The starting design was an antibody Fv directed at restriction endonuclease subunit S from the Terrabacteria group, possibly a single domain of that protein. All structures and outcomes here came from a prediction model, and real binding may differ.

Target sequence: MATITFQIPDELALRLDPLKDELPQILMLGLREVEANPSNGFSGLTQILEFIASLPSPEEILALRLSDVLQAEIDTLLEKNRTEGLTPIEQRLWQQYEFVEHLVRIAKAQALLKLSEVA

Starting design: VH: QVQLVQSGAEVKKPGSSVKVSCKASGGIFSSPYGVYSWVRQAPGQGLEWMGGIYLYDGATNYAQKFQGRVTITADESTSTAYMELSSLRSEDTAVYYCARRGFFIPMAVWGQGTTVTVSS VL: DIQMTQSPSSVSTSVGDRVTITCRASQDIYDYLAWYQQKPGKAPKLLIYDADSLQSGVPSRFSGSGSGTDFTLTISTLQPEDFATYYCQQYLEEPLTFGGGTKVDIK

A model of the two together, with the target as the first chain:
Amino acid sequence: MATITFQIPDELALRLDPLKDELPQILMLGLREVEANPSNGFSGLTQILEFIASLPSPEEILALRLSDVLQAEIDTLLEKNRTEGLTPIEQRLWQQYEFVEHLVRIAKAQALLKLSEVA
Amino acid sequence: QVQLVQSGAEVKKPGSSVKVSCKASGGIFSSPYGVYSWVRQAPGQGLEWMGGIYLYDGATNYAQKFQGRVTITADESTSTAYMELSSLRSEDTAVYYCARRGFFIPMAVWGQGTTVTVSS
Amino acid sequence: DIQMTQSPSSVSTSVGDRVTITCRASQDIYDYLAWYQQKPGKAPKLLIYDADSLQSGVPSRFSGSGSGTDFTLTISTLQPEDFATYYCQQYLEEPLTFGGGTKVDIK
């Protein structure tokens, strides 16, 4: 158990007061959002989502590979799952990875259909 | 730690059905986006994909060889996937594996296998 | 369906040798290829995914190469624990399909 103290605007304090019991979860959601949208590339999930949103060609979609950083994170989670098990935070992170993978699967299925129509 | 644990060995008569369970605990397998696959291996033979289920929408896909005889289901409340194979024949004698797909990895985690013996 | 042809079906070899196993797909599967190791009485174990990416915890003596239709698994310096059967598998599309396997035995 750790205590973190910092100053916040009065308006924010008022909005958070009725949610104090949920504050750890709110902070976790905010941290996930920061990690998913890094200004300098800490999370490959944002890059994958931006790639899909750019409407890439079917060939580009099928050639999609994970960044080295994201692959290392996934490999670490898989190894932890095999040996120690995942913490609740890691389980939620894994669910987000699987959601993004689900979106990529849909995109790849559409890409395969488009390529088969041309061939 | 976290494992896919399959139901025990079964001895069945021709023409009957078998239902194999695959229970996941914690970790990766609490996700609603998981994909389970069933793979079998006859004695001395190679690996054969039977089909799979997508947890998100319950969609299933089966290899043509098993179409009409195999049913794959999942119960998210118990974190358990099931494979039922009907109209059993002697050539269905095999070890049946469940496996769960990891992130872009087709079968990252495997159950221990369930031996099904079909004999009269 | 995409058919996977794996060769050789067996190889008799010694500790320290280089072992090369090949896998051919009946159509372009890009790099959607995995390699598995299986020991008797055990479930398969993932070694390589995306044709050349080493799974966590797998020794660096294992490597994969290839793309398109032709793929290779190489064990650079065979160890005693590497005597097993190896399978390739495509996962570009369902049905997922495996190669016939390569048994690596001590000579």
């Amino acid at each position: 158990m750790a205590t973190i103290t910092f100053q916040i605007p009065d308006e924010l304090a008022l909005r958070l007061d009725p949610l104090k019991d949920e504050l750890p979860q709110i902070l976790m959601l905010g941290l996930r959002e920061v990690e998913a949208n890094p200004s300098n590339g800490f999370s490959g999930l944002t890059q994958i989502l931006e790639f899909i949103a750019s409407l890439p060609s079917p060939e580009e979609i099928l050639a999609l590979r994970l960044s080295d950083v994201l692959q290392a994170e996934i490999d670490t989670l898989l190894e932890k799952n095999r040996t120690e098990g995942l913490t609740p935070i890691e389980q939620r992170l894994w669910q987000q990875y699987e959601f993004v993978e689900h979106l990529v699967r849909i995109a790849k299925a559409q890409a395969l259909l488009k390529l088969s129509e041309v061939a | 730690q976290v494992q896919l644990v399959q139901s025990g060995a079964e001895v069945k008569k021709p023409g009957s059905s078998v239902k194999v369970s695959c229970k996941a605990s914690g970790g990766i397998f609490s996700s609603p986006y998981g994909v389970y696959s069933w793979v079998r291996q006859a004695p001395g033979q190679g690996l054969e994909w039977m089909g799979g289920i997508y947890l998100y929408d319950g969609a299933t896909n089966y290899a043509q060889k098993f179409q009409g005889r195999v049913t794959i289901t999942a119960d998210e409340s118990t974190s358990t996937a099931y494979m039922e194979l009907s109209s059993l024949r002697s050539e269905d004698t095999a070890v049946y594996y469940c496996a769960r797909r990891g992130f872009f990895i087709p079968m990252a985690v495997w159950g221990q296998g369930t031996t099904v013996t079909v004999s009269s | 369906d995409i058919q996977m042809t794996q060769s050789p079906s067996s190889v008799s070899t010694s500790v320290g040798d280089r072992v090369t196993i090949t896998c051919r797909a009946s159509q372009d599967i890009y790099d959607y290829l995995a390699w598995y190791q299986q020991k008797p009485g055990k479930a398969p174990k993932l070694l390589i995914y995306d044709a050349d990416s080493l799974q966590s915890g797998v020794p660096s003596r294992f490597s994969g190469s290839g793309s398109g239709t032709d793929f290779t698994l190489t064990i650079s310096t065979l160890q005693p624990e590497d005597f097993a059967t190896y399978y390739c598998q495509q996962y570009l599309e369902e049905p997922l399909t495996f190669g016939g396997g390569t048994k690596v035995d001590i000579k």

Residues are numbered sequentially along each chain, and those without a VH or VL label belong to the target.

The Fv sat on a largely helical surface. VH I28 rested against N81, L86 and W94, and VH Y33 against E98, F99 and H102. In CDR-H3, VH F103 and VH F104 covered a mostly hydrophobic patch including L66, I74, Y97 and V104. VL D31 and VL D52 formed salt bridges with R65, VL Y32 bridged L62 and K108, and VL L92 leaned on L112. This design was the first baseline.

The first variant replaced I with Y at position 28, S with Y at 31, G with N at 34 and V with D at 35, all in VH. Computed binding was essentially unaltered. VH D35 gained a salt bridge to R105, but neither tyrosine found a steady partner, and the contacts with N81, L86 and W94 disappeared, as did polar bonds to E98. Gains and losses may have cancelled, and the baseline stayed.

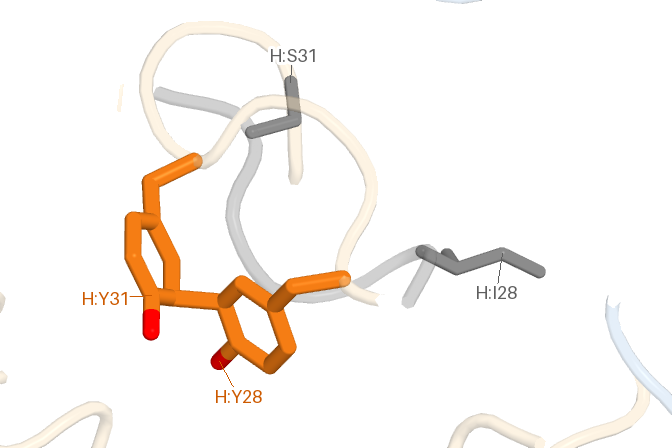
VH I to Y at 28 and S to Y at 31 are overlaid, with old side chains gray, new ones orange and no target residue (blue in the close-ups) near enough to draw. These views use one predicted model apiece and draw its polar contacts as dashes; the text follows the consensus of the predictions, so the two can differ.

The variant with VL D to E at position 31, Y to W at 32 and D to G at 52 showed unchanged predicted binding. VL E31 still paired with R65, and VL W32 kept the hydrogen bond to the L62 backbone. The bond to K108 and the salt bridge from VL 52 were lost, suggesting that neither was indispensable. The baseline was retained.

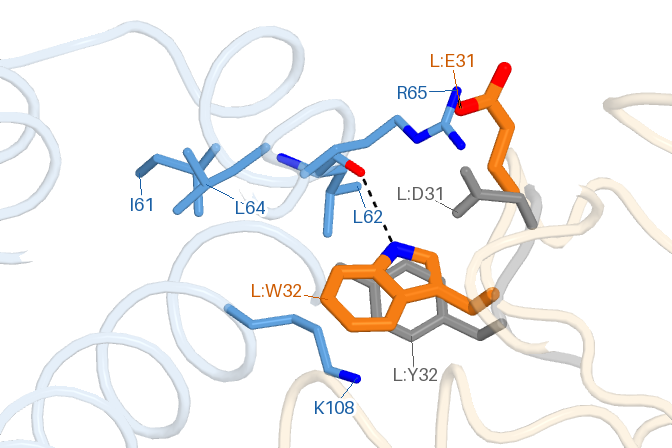
VL Y to W at 32 and D to E at 31 are shown with L62, R65 and K108.

Introducing VH G to Q at position 102, VH F to K at 103 and VL Y to F at 30 was predicted to raise binding. VH K103 kept the phenylalanine's packing against L66 and I74 and added a salt bridge to D75. Lysine plausibly suits this spot because its hydrocarbon stem can cover nonpolar residues while its tip reaches an acid. VH Q102 newly touched L78, and VL F30 stayed on L62. Although credit could not be assigned individually, all three entered the baseline.

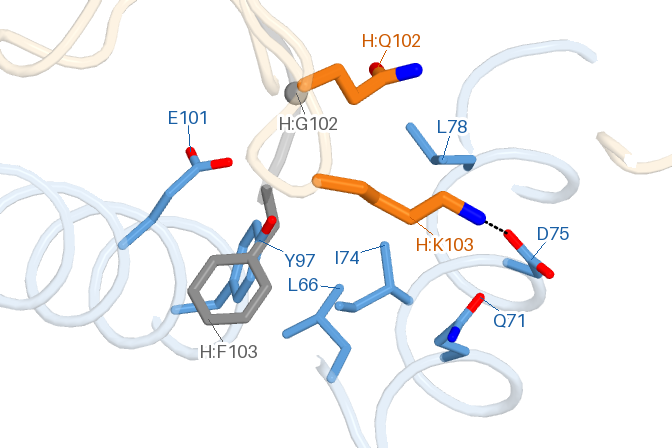
VH F to K at 103 and G to Q at 102 are shown with L66, I74, D75, L78 and E101.

With VH S to R at position 31, VH Y to K at 33, VH R to S at 100 and VL L to T at 92, the target was expected to be held far more weakly. The model could not place this variant reliably, so only the old contacts offered clues. All three VH positions had engaged E98, and VL L92 had covered L112. Disturbing them together may have cost too much, and the variant was dropped.

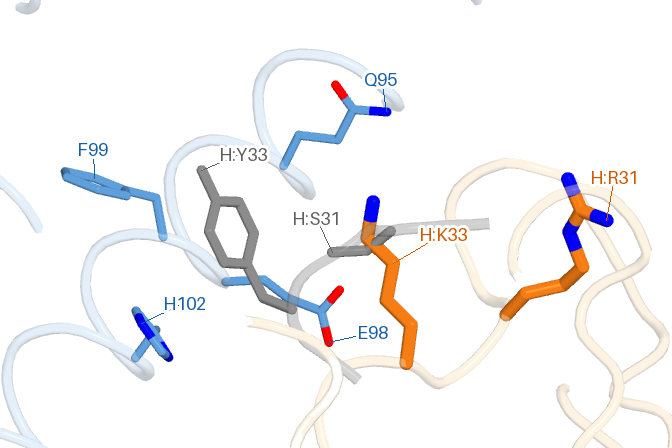
VH Y to K at 33 and S to R at 31 are laid onto the earlier pose near E98, F99 and H102.

Computed for VH I to Y at position 28, VL D to N at 50 and VL L to R at 92 was much weaker binding, with no dependable pose. Asparagine removed a charge that had paired with R65, and arginine put a charge where leucine had met L112. Tyrosine at VH 28 had been tolerated in the first variant, which cast some suspicion on the VL replacements. None was kept.

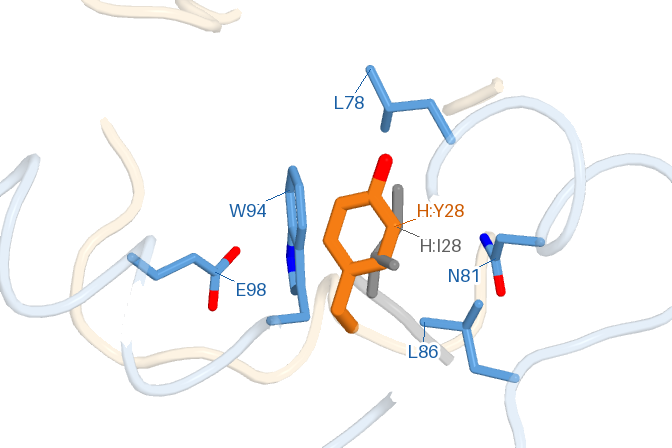
VH I to Y at 28 is shown with N81, L86 and W94.

The variant combining VH I to S at position 28, VH Y to A at 54, VH Y to I at 56 and VL D to W at 31 showed far poorer predicted binding. Its placement was uncertain, but the smaller VH side chains presumably gave up packing on W94, R105 and H102, and tryptophan could not supply the charge that had met R65. The baseline stood.

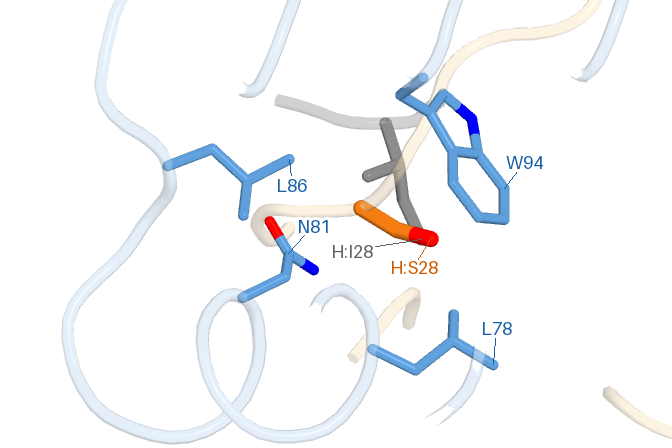
VH I to S at 28 is laid onto the earlier pose beside N81, L86 and W94.

Introducing VH Y to R at position 54, VL D to G at 31 and VL L to M at 92 lowered predicted binding sharply and left the pose unresolved. Arginine at VH 54 might have repelled R105, where tyrosine had packed, while glycine removed an acidic partner of R65. These replacements were discarded.

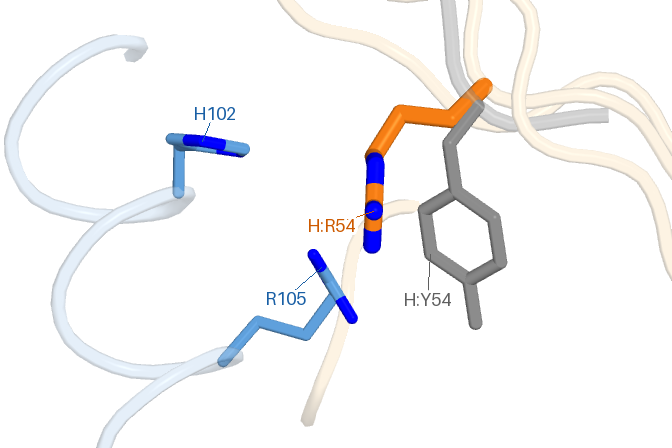
VH Y to R at 54 is laid onto the earlier pose beside H102 and R105.

With VH F to L at position 104 and VL F to Y at 30, Y to Q at 32 and D to M at 50, the model expected the target to be held more tightly. VH L104 preserved the contacts with L66, E101 and V104, so a ring seemed unnecessary there. VL Y30 reached L115 as well as L62, while VL Q32 kept the L62 backbone bond but let go of K108. VL M50 traded a salt bridge for packing on A63 and R65 and a backbone hydrogen bond with R65, perhaps an affordable trade with other acids nearby. This became the baseline.

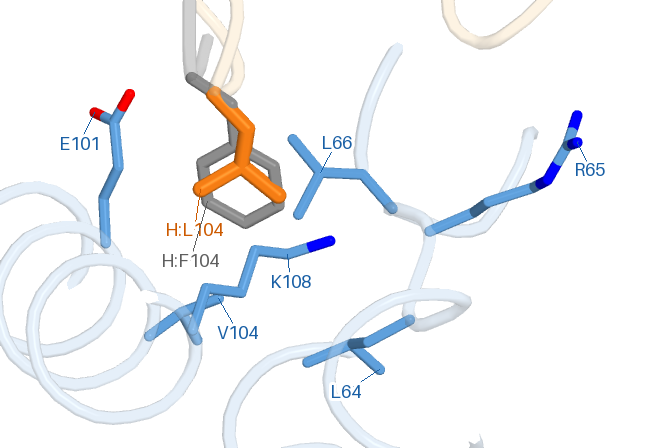
VH F to L at 104 is shown with R65, L66, E101 and V104.

Computed for VL Y to N at position 30, S to I at 56 and L to I at 92 was much weaker binding. VL N30 only grazed L62, VL I92 scarcely reached L112, and VL I56 touched D75 without the hydrogen bond serine had made. Poorer coverage of the target's leucines was a likely cause, since even leucine's isomer fitted differently. The variant was set aside.

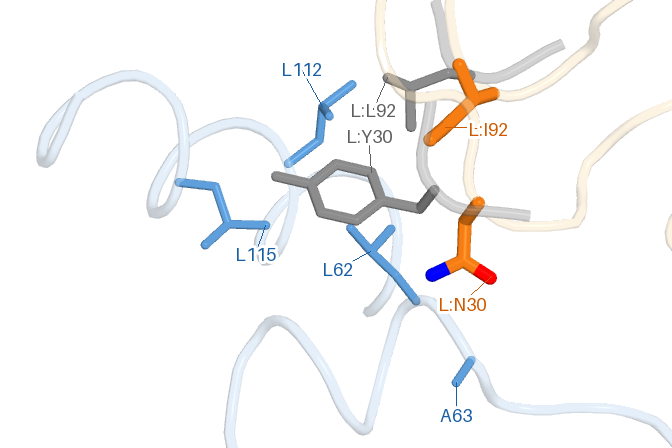
VL Y to N at 30 and L to I at 92 are shown with L62, L112 and L115.

The variant carrying VH G to L at position 27, VH S to G at 31, VH L to P at 104 and VL S to T at 53 showed far poorer modelled binding and no trustworthy pose. Proline lacks an amide hydrogen and constrains the loop, so it may have disrupted the backbone bond from VH 104 to E101. Glycine also removed the hydroxyl of VH S31, which had bonded to E98. The baseline was unchanged.

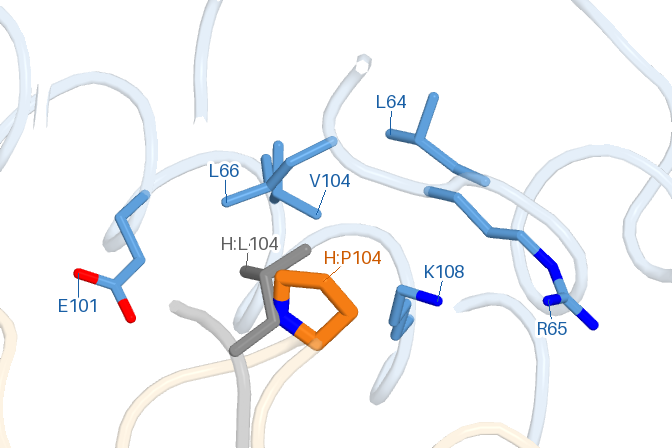
VH L to P at 104 is laid onto the earlier pose near L66, E101 and V104.

Introducing VH Y to Q at position 54, VH R to Y at 101 and VL Q to M at 32 left predicted binding about where it was. The E101 salt bridge went, but so did the close approach of VH R101 to the like-charged R105. VL M32 exchanged the L62 bond for packing on K108. The pose also shifted, bringing VH Q3 against N81 and R82, perhaps in compensation. Nothing was carried forward.

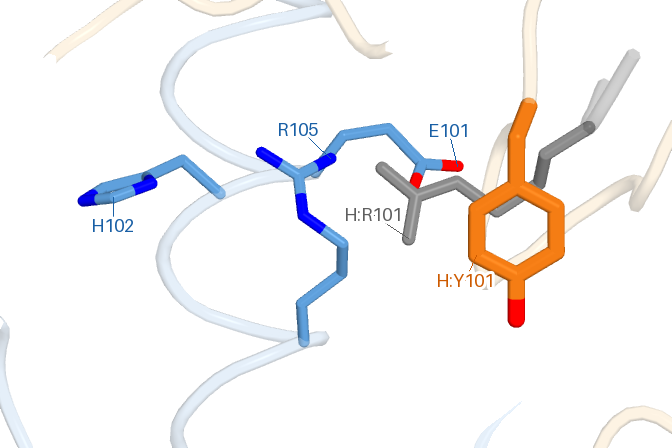
VH R to Y at 101 is shown with E101, H102 and R105.

With VH Y to Q at position 33, Y to F at 54 and Y to R at 56, the target was expected to be held much more weakly, and no reliable pose emerged. The tyrosines had lined the helical stretch from E98 to R105. Losing the rings beside F99 and H102 seemed a likelier cause than the modest change at VH 54. The baseline remained.

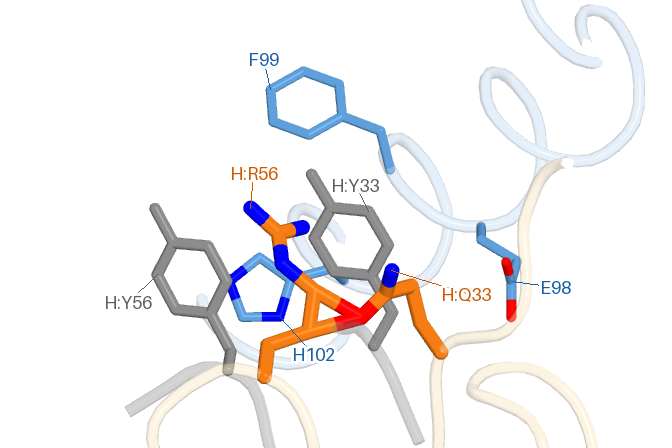
VH Y to Q at 33 and Y to R at 56 are laid onto the earlier pose near E98, F99 and H102.

Computed for VH D to E at position 57, VH M to L at 107 and VL Q to Y at 32 was tighter binding. Aspartate had made no steady contact, whereas glutamate, one methylene longer, formed a salt bridge with R105. The restored VL Y32 packed on L62 and bonded to K108 again. Either could have helped, while VH 107 had no lasting target contact before or after. All three joined the baseline.

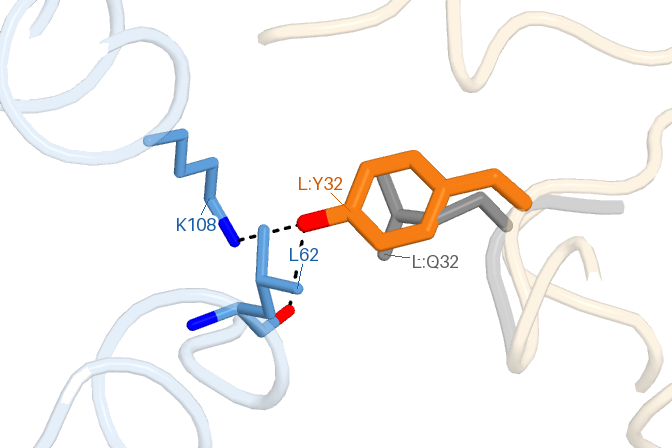
VL Q to Y at 32 is shown with L62 and K108.

The variant with VH Y to N at position 33, VH E to W at 57 and VL M to Y at 50 showed far poorer predicted binding. It could not be placed with confidence, but it removed both the ring beside F99 and the acid paired with R105, and may have crowded R65. It was not adopted.

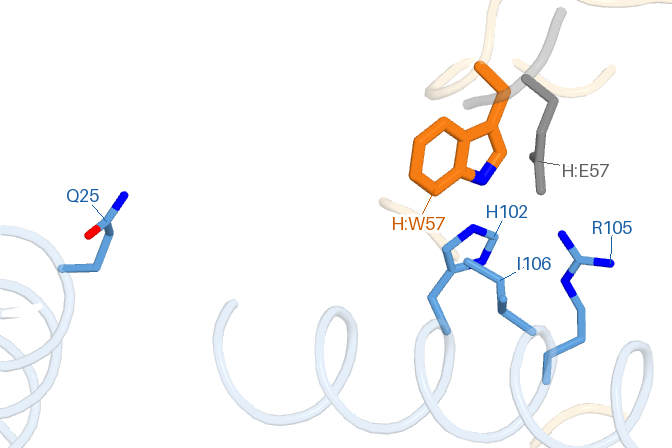
VH E to W at 57 is shown with H102, R105 and I106.

The best design was therefore the baseline from the thirteenth variant. It differed from the start by VH E57, Q102, K103, L104 and L107 and VL M50. Its predicted binding was far better, although confidence in the modelled interface was only moderate.

Final design: VH: QVQLVQSGAEVKKPGSSVKVSCKASGGIFSSPYGVYSWVRQAPGQGLEWMGGIYLYEGATNYAQKFQGRVTITADESTSTAYMELSSLRSEDTAVYYCARRQKLIPLAVWGQGTTVTVSS VL: DIQMTQSPSSVSTSVGDRVTITCRASQDIYDYLAWYQQKPGKAPKLLIYMADSLQSGVPSRFSGSGSGTDFTLTISTLQPEDFATYYCQQYLEEPLTFGGGTKVDIK

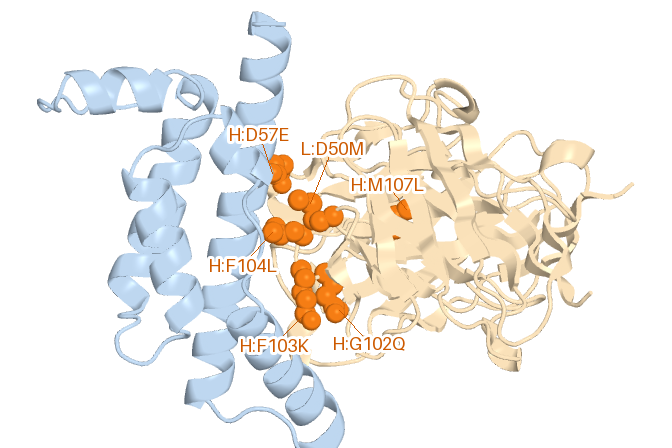
The final complex is shown with the target pale blue, the binder pale orange and side chains differing from the start as orange spheres.

The predictions favored a CDR-H3 with lysine at VH 103, spanning L66 and I74 to reach D75, and leucine at VH 104 against V104, its backbone bonded to E101. They favored acids facing the target's arginines, at VH 57 for R105 and VL 31 for R65, with methionine at VL 50 alongside. Tyrosines at VL 30 and 32 suited L62, though position 32 accepted several side chains.

They also favored keeping VH Y33 and VH Y56 against H102 and VL L92 against L112. Every variant that altered one of these fared far worse, though always with other replacements present. The changes to avoid, with the same caveat, were proline at VH 104, arginine at VH 54, loss of the acid at VL 31 and a small polar residue at VL 30.